Side-chain chemistry of a nanobody modelled against an M67 family peptidase

The site examined on this M67 family peptidase, from a Chloroflexota bacterium, posed a mixed chemical problem: a binder had to cover exposed aliphatic and aromatic groups while accommodating the acidic and basic side chains around them. All structures and outcomes described here were computed, and none was measured.

Target sequence: MLTIYTDLLRALEAHLEAAYPNEGAGLLLGVVGDGGKRVSAILTLENRWDGAEQYHRFLLTPQDMLRGEQEAARRGLDVIGIFHSHPDHPAEPSGFDREWALPWYSYLITTVAQGRATRSRSWLLKDDRSGYDEEAVQITEQRPPSTDHAPLEKA

Starting nanobody: EVQLLESGGGLVQPGGSLRLSCAASGRIEDFYIMAWFRQAPGKERELVSEIFSFGRTNYADSVKGRFTISRDNSKNTLYLQMNSLKPEDTAVYYCNAKLFSDGGGYSYWGQGTLVTVSS

Folding the sequences together gives this model.
Amino acid sequence: MLTIYTDLLRALEAHLEAAYPNEGAGLLLGVVGDGGKRVSAILTLENRWDGAEQYHRFLLTPQDMLRGEQEAARRGLDVIGIFHSHPDHPAEPSGFDREWALPWYSYLITTVAQGRATRSRSWLLKDDRSGYDEEAVQITEQRPPSTDHAPLEKA
Amino acid sequence: EVQLLESGGGLVQPGGSLRLSCAASGRIEDFYIMAWFRQAPGKERELVSEIFSFGRTNYADSVKGRFTISRDNSKNTLYLQMNSLKPEDTAVYYCNAKLFSDGGGYSYWGQGTLVTVSS
């Protein structure tokens, strides 16, 4: 189960729409509990790949992961997942996504159809890398009092 | 607790070679990724090379063709062979290992070994 507040989902969707027609990406920062993962912040990533390589190298570099881990630690959070878009394609992992995927992290994939975010689905890589299991996404509209989860600066 | 210990750093002239080693206290085949990172003064720590448990390797563009990552499970050791060294390779080199379990992703770091490339 991946729980995300509506304002965070809209923030990541806006980032992914702005990257259209290219894939956009970022990190999910949050906490792990008995009920699953809860997203408390996002960290947007800048796509620096040219058109020839955008589809296989931009999702997550080890340096991006290190920056995300450092930022999460500063906030008392963990890196719990990655989000990225599929421009004009289903919110399902591709062969290139599987080639680069890590276990345990939630992969939140959003279809951006003609520049508009339409559907988000979350996926977990199987331990043997043979495929993915779909993870249920719970969108919650009410934030806890005294919490301010504005989108983070770019990595 | 996993402990990683780097060795093999030192002073070398441009064009020279070094081999870095990272000895692990746990079984290295249990790590999903092992990697070398480096950090030059005033710069962010950056990936040099990584090796996945299933054998895949990646290299930073700046070191492709010059550096080779490898591991020896029987010695529980990760290696970085560095050839054709340049002054811009001067940095502290860190061993990194990632393990994934039901409780999360875990990242372990060594203390680093200094490589200085200078005439």
């Amino acid at each position: 189960m991946l729980t995300i507040y509506t304002d965070l989902l809209r923030a990541l969707e806006a980032h992914l729409e702005a990257a259209y027609p290219n894939e956009g990406a970022g990190l999910l920062l949050g906490v792990v509990g008995d009920g699953g993962k809860r997203v408390s912040a996002i960290l947007t990533l800048e796509n620096r790949w040219d058109g020839a390589e955008q589809y296989h190298r931009f999702l997550l570099t080890p340096q991006d992961m290190l920056r995300g881990e450092q930022e999460a630690a500063r906030r008392g959070l963990d890196v719990i997942g990655i989000f990225h878009s599929h421009p004009d394609h289903p919110a399902e992992p591709s062969g290139f996504d599987r080639e680069w995927a890590l276990p345990w992290y939630s992969y939140l994939i959003t279809t951006v159809a003609q520049g508009r975010a339409t559907r988000s689905r979350s996926w977990l890589l199987k331990d043997d890398r043979s495929g993915y299991d779909e993870e249920a996404v719970q969108i919650t509209e009410q934030r806890p009092p005294s919490t301010d989860h504005a989108p983070l600066e770019k990595a | 607790e996993v402990q990683l210990l780097e060795s093999g750093g030192g002073l070398v002239q441009p064009g020279g070679s070094l081999r870095l080693s990272c000895a692990a206290s746990g079984r290295i085949e249990d790590f999903y990724i092992m990697a070398w990172f480096r950090q030059a003064p005033g710069k962010e720590r950056e990936l040099v090379s990584e090796i996945f448990s299933f054998g895949r390797t990646n290299y930073a563009d700046s070191v492709k063709g010059r550096f080779t990552i490898s591991r020896d499970n029987s010695k529980n050791t990760l290696y970085l062979q560095m050839n054709s060294l340049k002054p811009e390779d001067t940095a502290v080199y860190y061993c990194n290992a990632k393990l994934f379990s039901d409780g999360g992703g875990y990242s372990y770091w060594g203390q680093g070994t200094l490589v200085t490339v200078s005439s």

Numbering is sequential along each chain, not by an antibody scheme, and residues belong to the nanobody unless assigned to the target.

In the starting model, framework residues F37, R45 and W109 lay against target L66, L47 met target P62, and E44 hydrogen-bonded to target Q63. From the CDRs, Y32 and F100 covered the target loop spanning L102 to Y105, Y32 and F54 engaged target R129, and R56 and K98 formed salt bridges with target E99 and E69, respectively. This design was the first incumbent, the running best from which each variant was made and against which it was judged.

D102I+G103L sharply decreased predicted affinity. Both original CDR3 residues only grazed target W104, and the variant could not be placed reliably, so the contacts did not explain the loss.

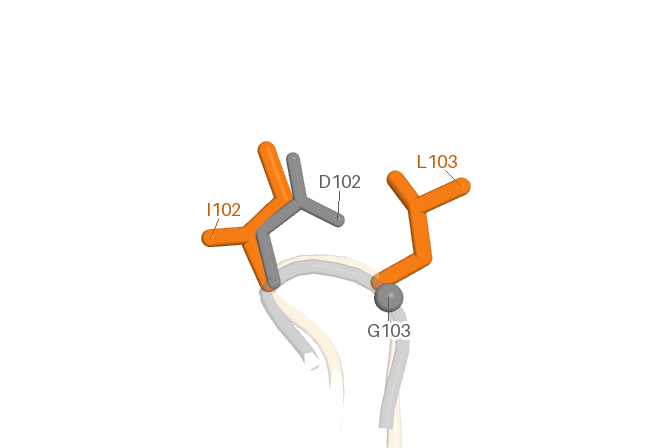
D102I+G103L is shown with old side chains in gray and new ones in orange; target residues, blue in close-ups, are too distant to appear here. Throughout, dashed lines are the polar contacts of just the one model drawn; the text goes by what most predictions agree on, which may be fewer bonds.

F54W+G104M underperformed badly in silico. F54 in CDR2 had rested against target R129, while G104 in CDR3 skimmed target W104. No dependable pose emerged, although the added bulk at either position may have been hard to accommodate.

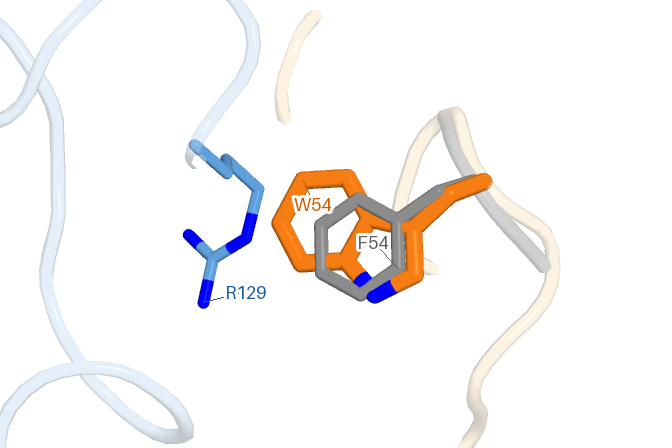
F54W is overlaid on the incumbent's pose beside target R129.

Y32L+F54Y+D102R was predicted to be strongly deleterious. Y32 in CDR1 had contacted target L102 and P103 and hydrogen-bonded to target R129, a bond that a leucine side chain cannot make. With the variant's placement uncertain, this was only one possible cause.

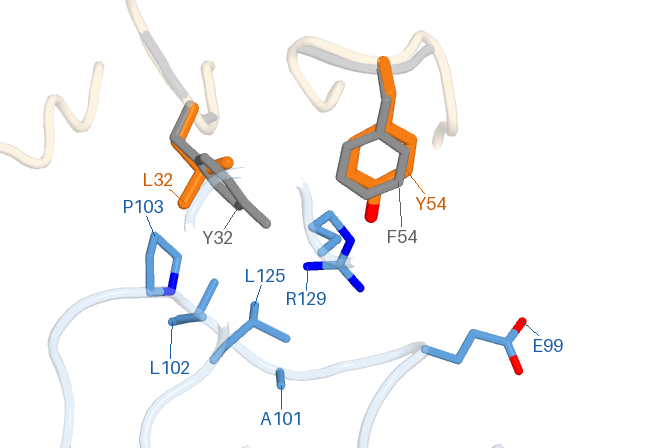
Y32L+F54Y is overlaid on the incumbent's pose near target L102, P103 and R129.

G104E+G105A was predicted to destabilize the complex severely. Both glycines had made only marginal contact with target W104, and the variant had no reliable binding geometry. Glycine permits unusual backbone angles, so altered loop shape could have contributed, as could the new negative charge.

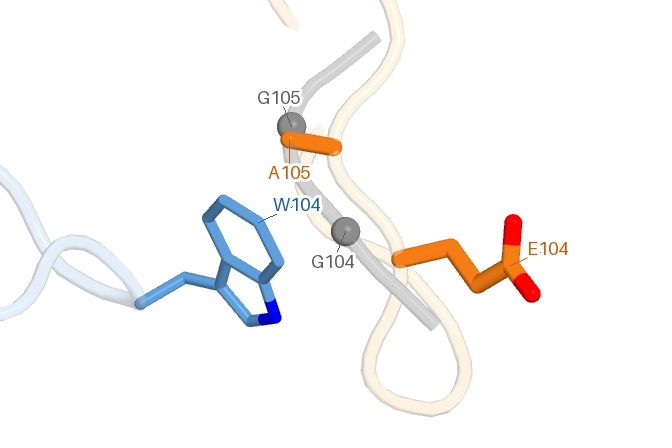
G104E+G105A is overlaid on the incumbent's pose beside target W104.

With Y32W+F54D+G104R, predicted affinity fell steeply. Both aromatic residues that had engaged target R129 were replaced. Aspartate could in principle pair with that arginine, but no trustworthy pose supported such a pairing.

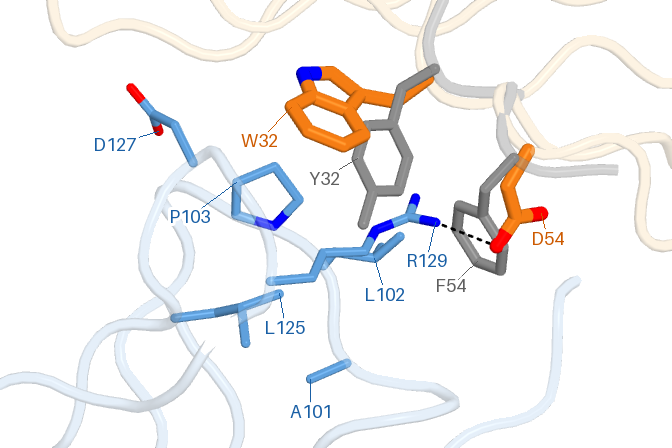
Y32W+F54D is shown with target residues including L102, P103, D127 and R129.

D102G+G103R+G105P greatly increased predicted affinity and became the incumbent. Three CDR3 positions that had merely brushed target W104 now made definite contacts: G102 formed a backbone hydrogen bond with it, R103 formed a salt bridge with target D34, and P105 lay against target W104 and Y105. Proline offers aromatic rings a nonpolar surface and restricts the backbone, which may have settled the loop, but no single edit could be credited.

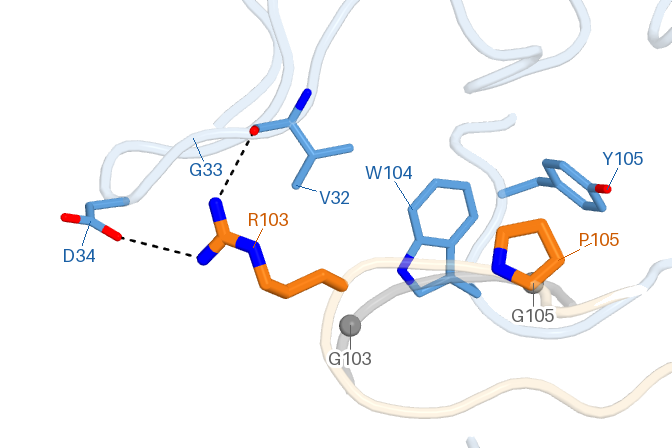
G103R+G105P is shown with target V32, G33, D34, W104 and Y105.

D30E+G104K was predicted to be beneficial and was also carried forward. Position 30 in CDR1 had no persistent target contact before or after. K104, unlike the glycine, lay along target W104 and D78 and formed a salt bridge with the latter. Lysine's hydrocarbon stem and charged tip suit an aromatic ring beside an acid, making this the likelier contributor. R103 gained a backbone hydrogen bond to target W104 as G102 lost its own, and F100 lost contact with that tryptophan.

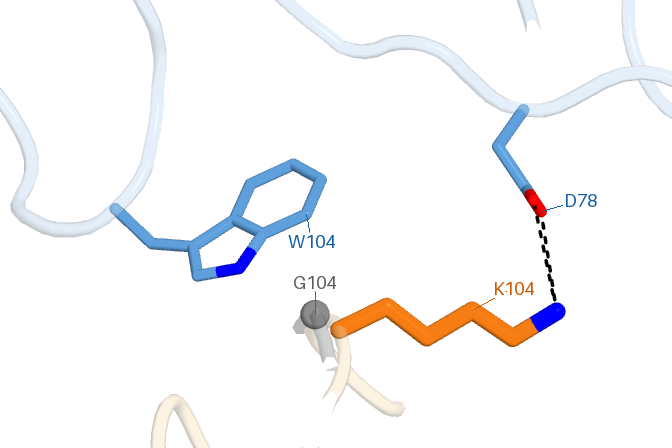
G104K is shown with target D78 and W104.

R56G+N58D underperformed the new incumbent in silico. In CDR2, R56 had hydrogen-bonded to the backbone of target E99, and N58 had lightly touched target W100. Neither replacement held a contact, and F100 lost its packing against target L102. These losses apparently outweighed any relief from removing a positive charge near target R129.

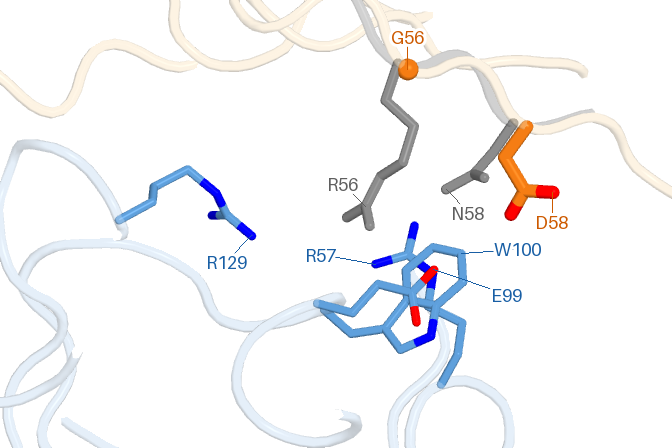
R56G+N58D is shown with target R57, E99, W100 and R129.

F52W+F100L+P105D caused a large decrease in predicted affinity. F52 had scarcely reached target L102, whereas F100 and P105 together had covered target L102 through Y105. The variant could not be positioned with confidence, but trading a ring for leucine and putting a carboxylate beside aromatic groups plausibly weakened that coverage.

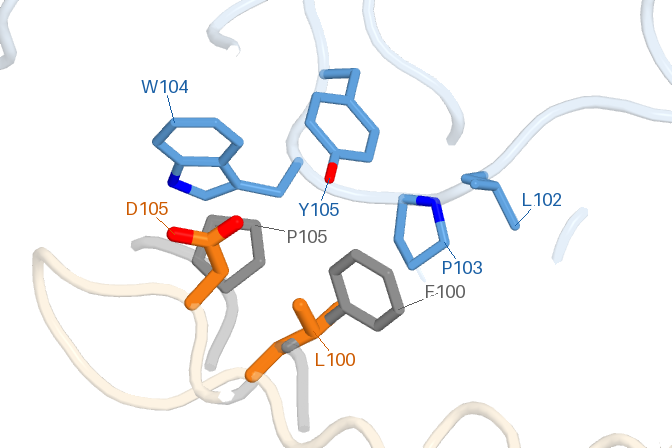
F100L+P105D is overlaid on the incumbent's pose with target L102, P103, W104 and Y105.

Y32D+F100M was predicted to be highly deleterious. D32 kept neither the tyrosine's contact with target P103 nor its hydrogen bond to target R129. M100 retained target L102 and Y105 but also lost P103. New contacts from I33 and F52 to target L102 evidently did not compensate.

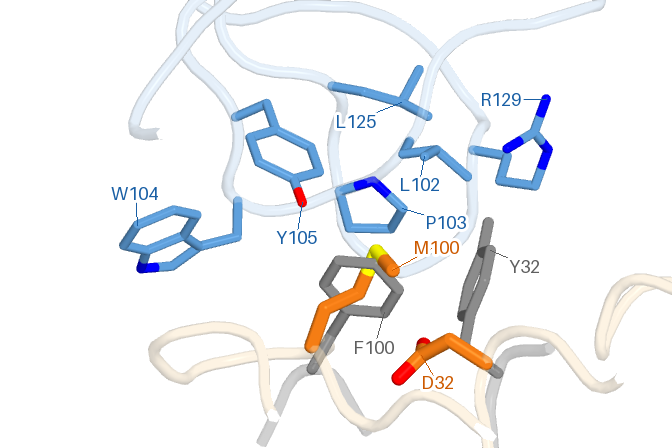
Y32D+F100M is shown with target residues including L102, P103, Y105 and R129.

Predicted affinity decreased with R103K+K104Y. K103 preserved the backbone hydrogen bond to target W104. Y104 contacted target V32 and D78 but replaced the salt bridge to D78 with a hydrogen bond. Losing the charge pair was a plausible cause, and a new bond from E44 to the backbone of target A155 did not rescue the variant.

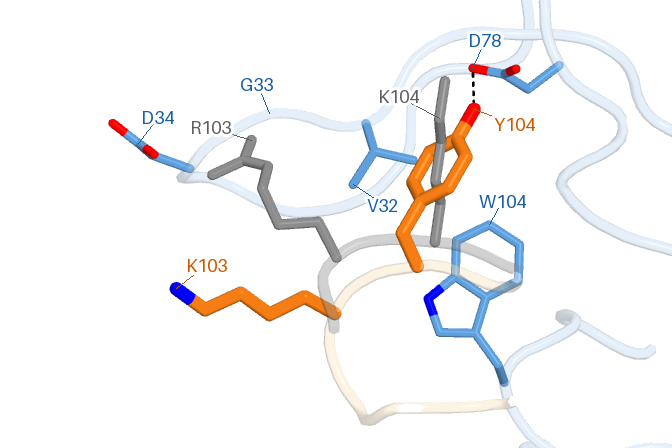
R103K+K104Y is shown with target V32, G33, D34, D78 and W104.

K98P+F100M was predicted to destabilize the complex greatly. K98 in CDR3 had paired with target E69, and F100 had covered the target's nonpolar loop. No reliable pose was obtained, but proline removes both the charge and a backbone hydrogen-bond donor and may have distorted the base of CDR3.

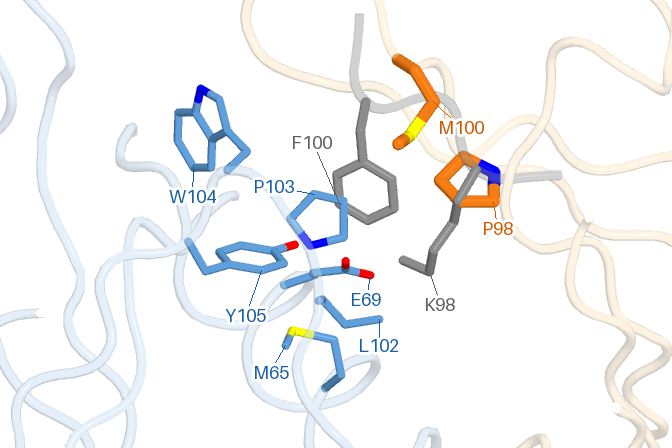
K98P+F100M is overlaid on the incumbent's pose near target M65, E69, P103 and Y105.

Y32W+R103D+K104R underperformed by a wide margin in silico. W32 still met target P103 but lacked the bond to target R129. D103 lost the backbone bond to target W104, and P105 lost contact with target Y105. R104 only grazed target D78 and W104, so positive charge alone did not preserve the salt bridge in this setting. Added packing by I33 and F52 did not offset these losses.

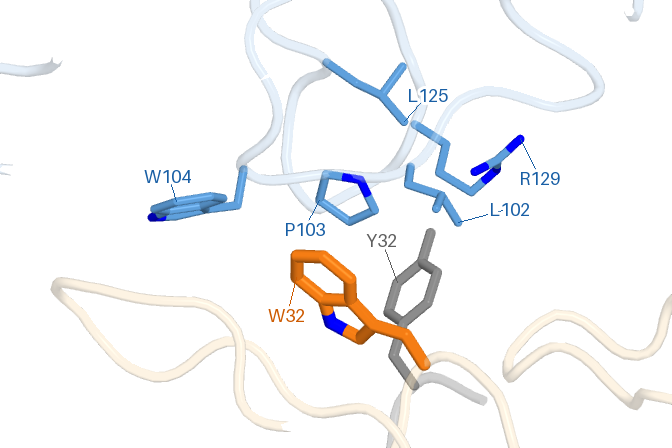
Y32W is shown with target L102, P103, W104, L125 and R129.

For Y32H+R56I, the predicted effect was strongly deleterious. H32 stayed against target P103 and I56 found target W100, but the hydrogen bonds to target R129 and the E99 backbone disappeared. I33 and F52 gained contact with target L102, and R103 bonded to the backbone of target V32, suggesting that the original polar contacts were worth more than these substitutes.

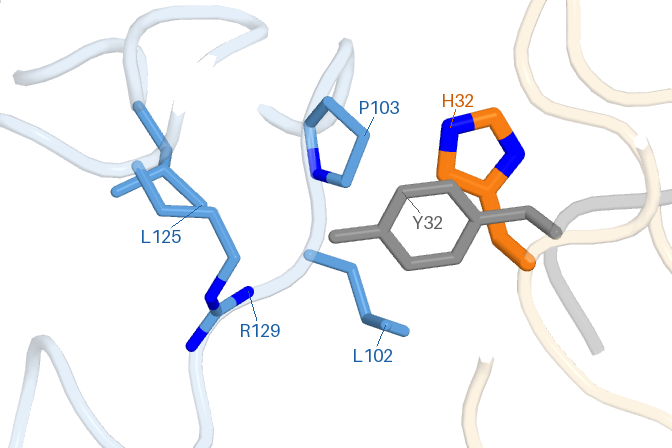
Y32H is shown with target L102, P103, L125 and R129.

Y32V+F100L+P105F lowered predicted affinity. V32 kept target P103 without bonding to target R129, while L100 exchanged target L102 and Y105 for W104. F105 added target P103 to the proline's contacts, and I33 and F52 gained packing. This extra nonpolar coverage may explain why the loss was milder than in other variants lacking Y32.

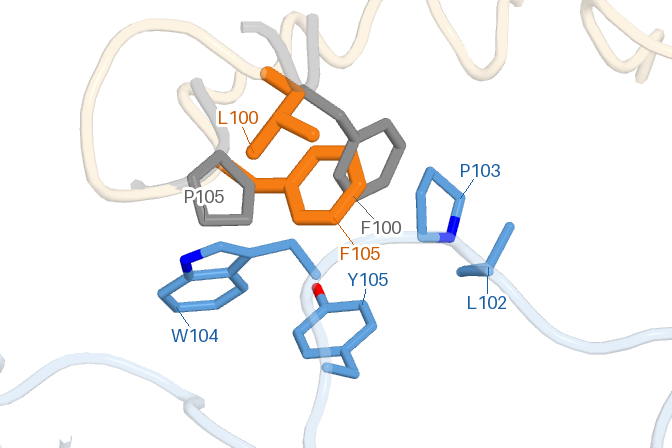
F100L+P105F is shown with target L102, P103, W104 and Y105.

Y32D+K98Y+P105G was predicted to destabilize the complex severely. It removed the side chains that had bonded to target R129, paired with target E69 and rested on target W104 and Y105. Its pose was too uncertain to apportion the loss.

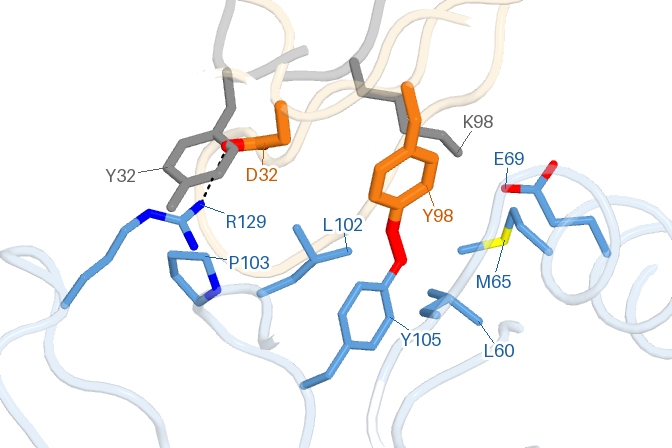
Y32D+K98Y is shown with target residues including M65, E69, P103 and R129.

The best design overall was D30E+D102G+G103R+G104K+G105P, which far outperformed the starting nanobody in silico and had a confidently predicted interface.

Final sequence: EVQLLESGGGLVQPGGSLRLSCAASGRIEEFYIMAWFRQAPGKERELVSEIFSFGRTNYADSVKGRFTISRDNSKNTLYLQMNSLKPEDTAVYYCNAKLFSGRKPYSYWGQGTLVTVSS

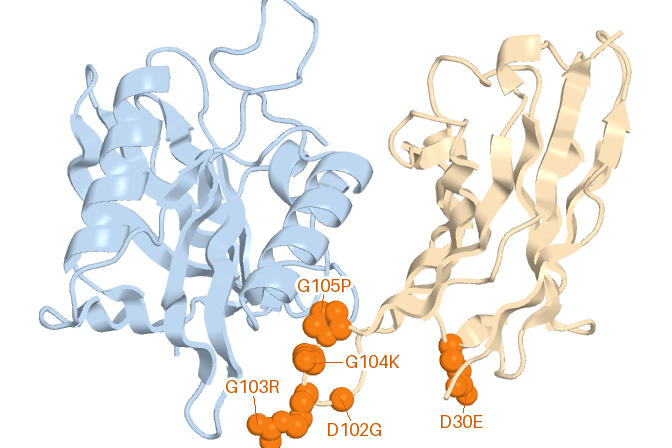
The whole final complex is shown with the target in pale blue, the nanobody in pale orange and the side chains that differ from the start as orange spheres.

The predictions favored a binder that covered the target's L102 to Y105 loop with rings and made polar bonds around it. Y32, F100 and P105 supplied the rings, with tyrosine also bonding to target R129, against which F54 rested. Lysines at 98 and 104 paired with target E69 and D78, and R56 bonded to the backbone of target E99. R103 contributed a backbone bond to target W104, although its earlier salt bridge did not persist. The unedited framework residues F37, R45, L47 and W109 covered target P62 and L66, while E44 paired with target R67.

The predictions disfavored variants that replaced Y32, F54, R56, K98 or F100, gave up the lysine at 104, or placed acids at positions 103 to 105. Additional nonpolar contacts did not make up for lost polar bonds. Because every variant combined edits, these preferences for individual positions remain inferences.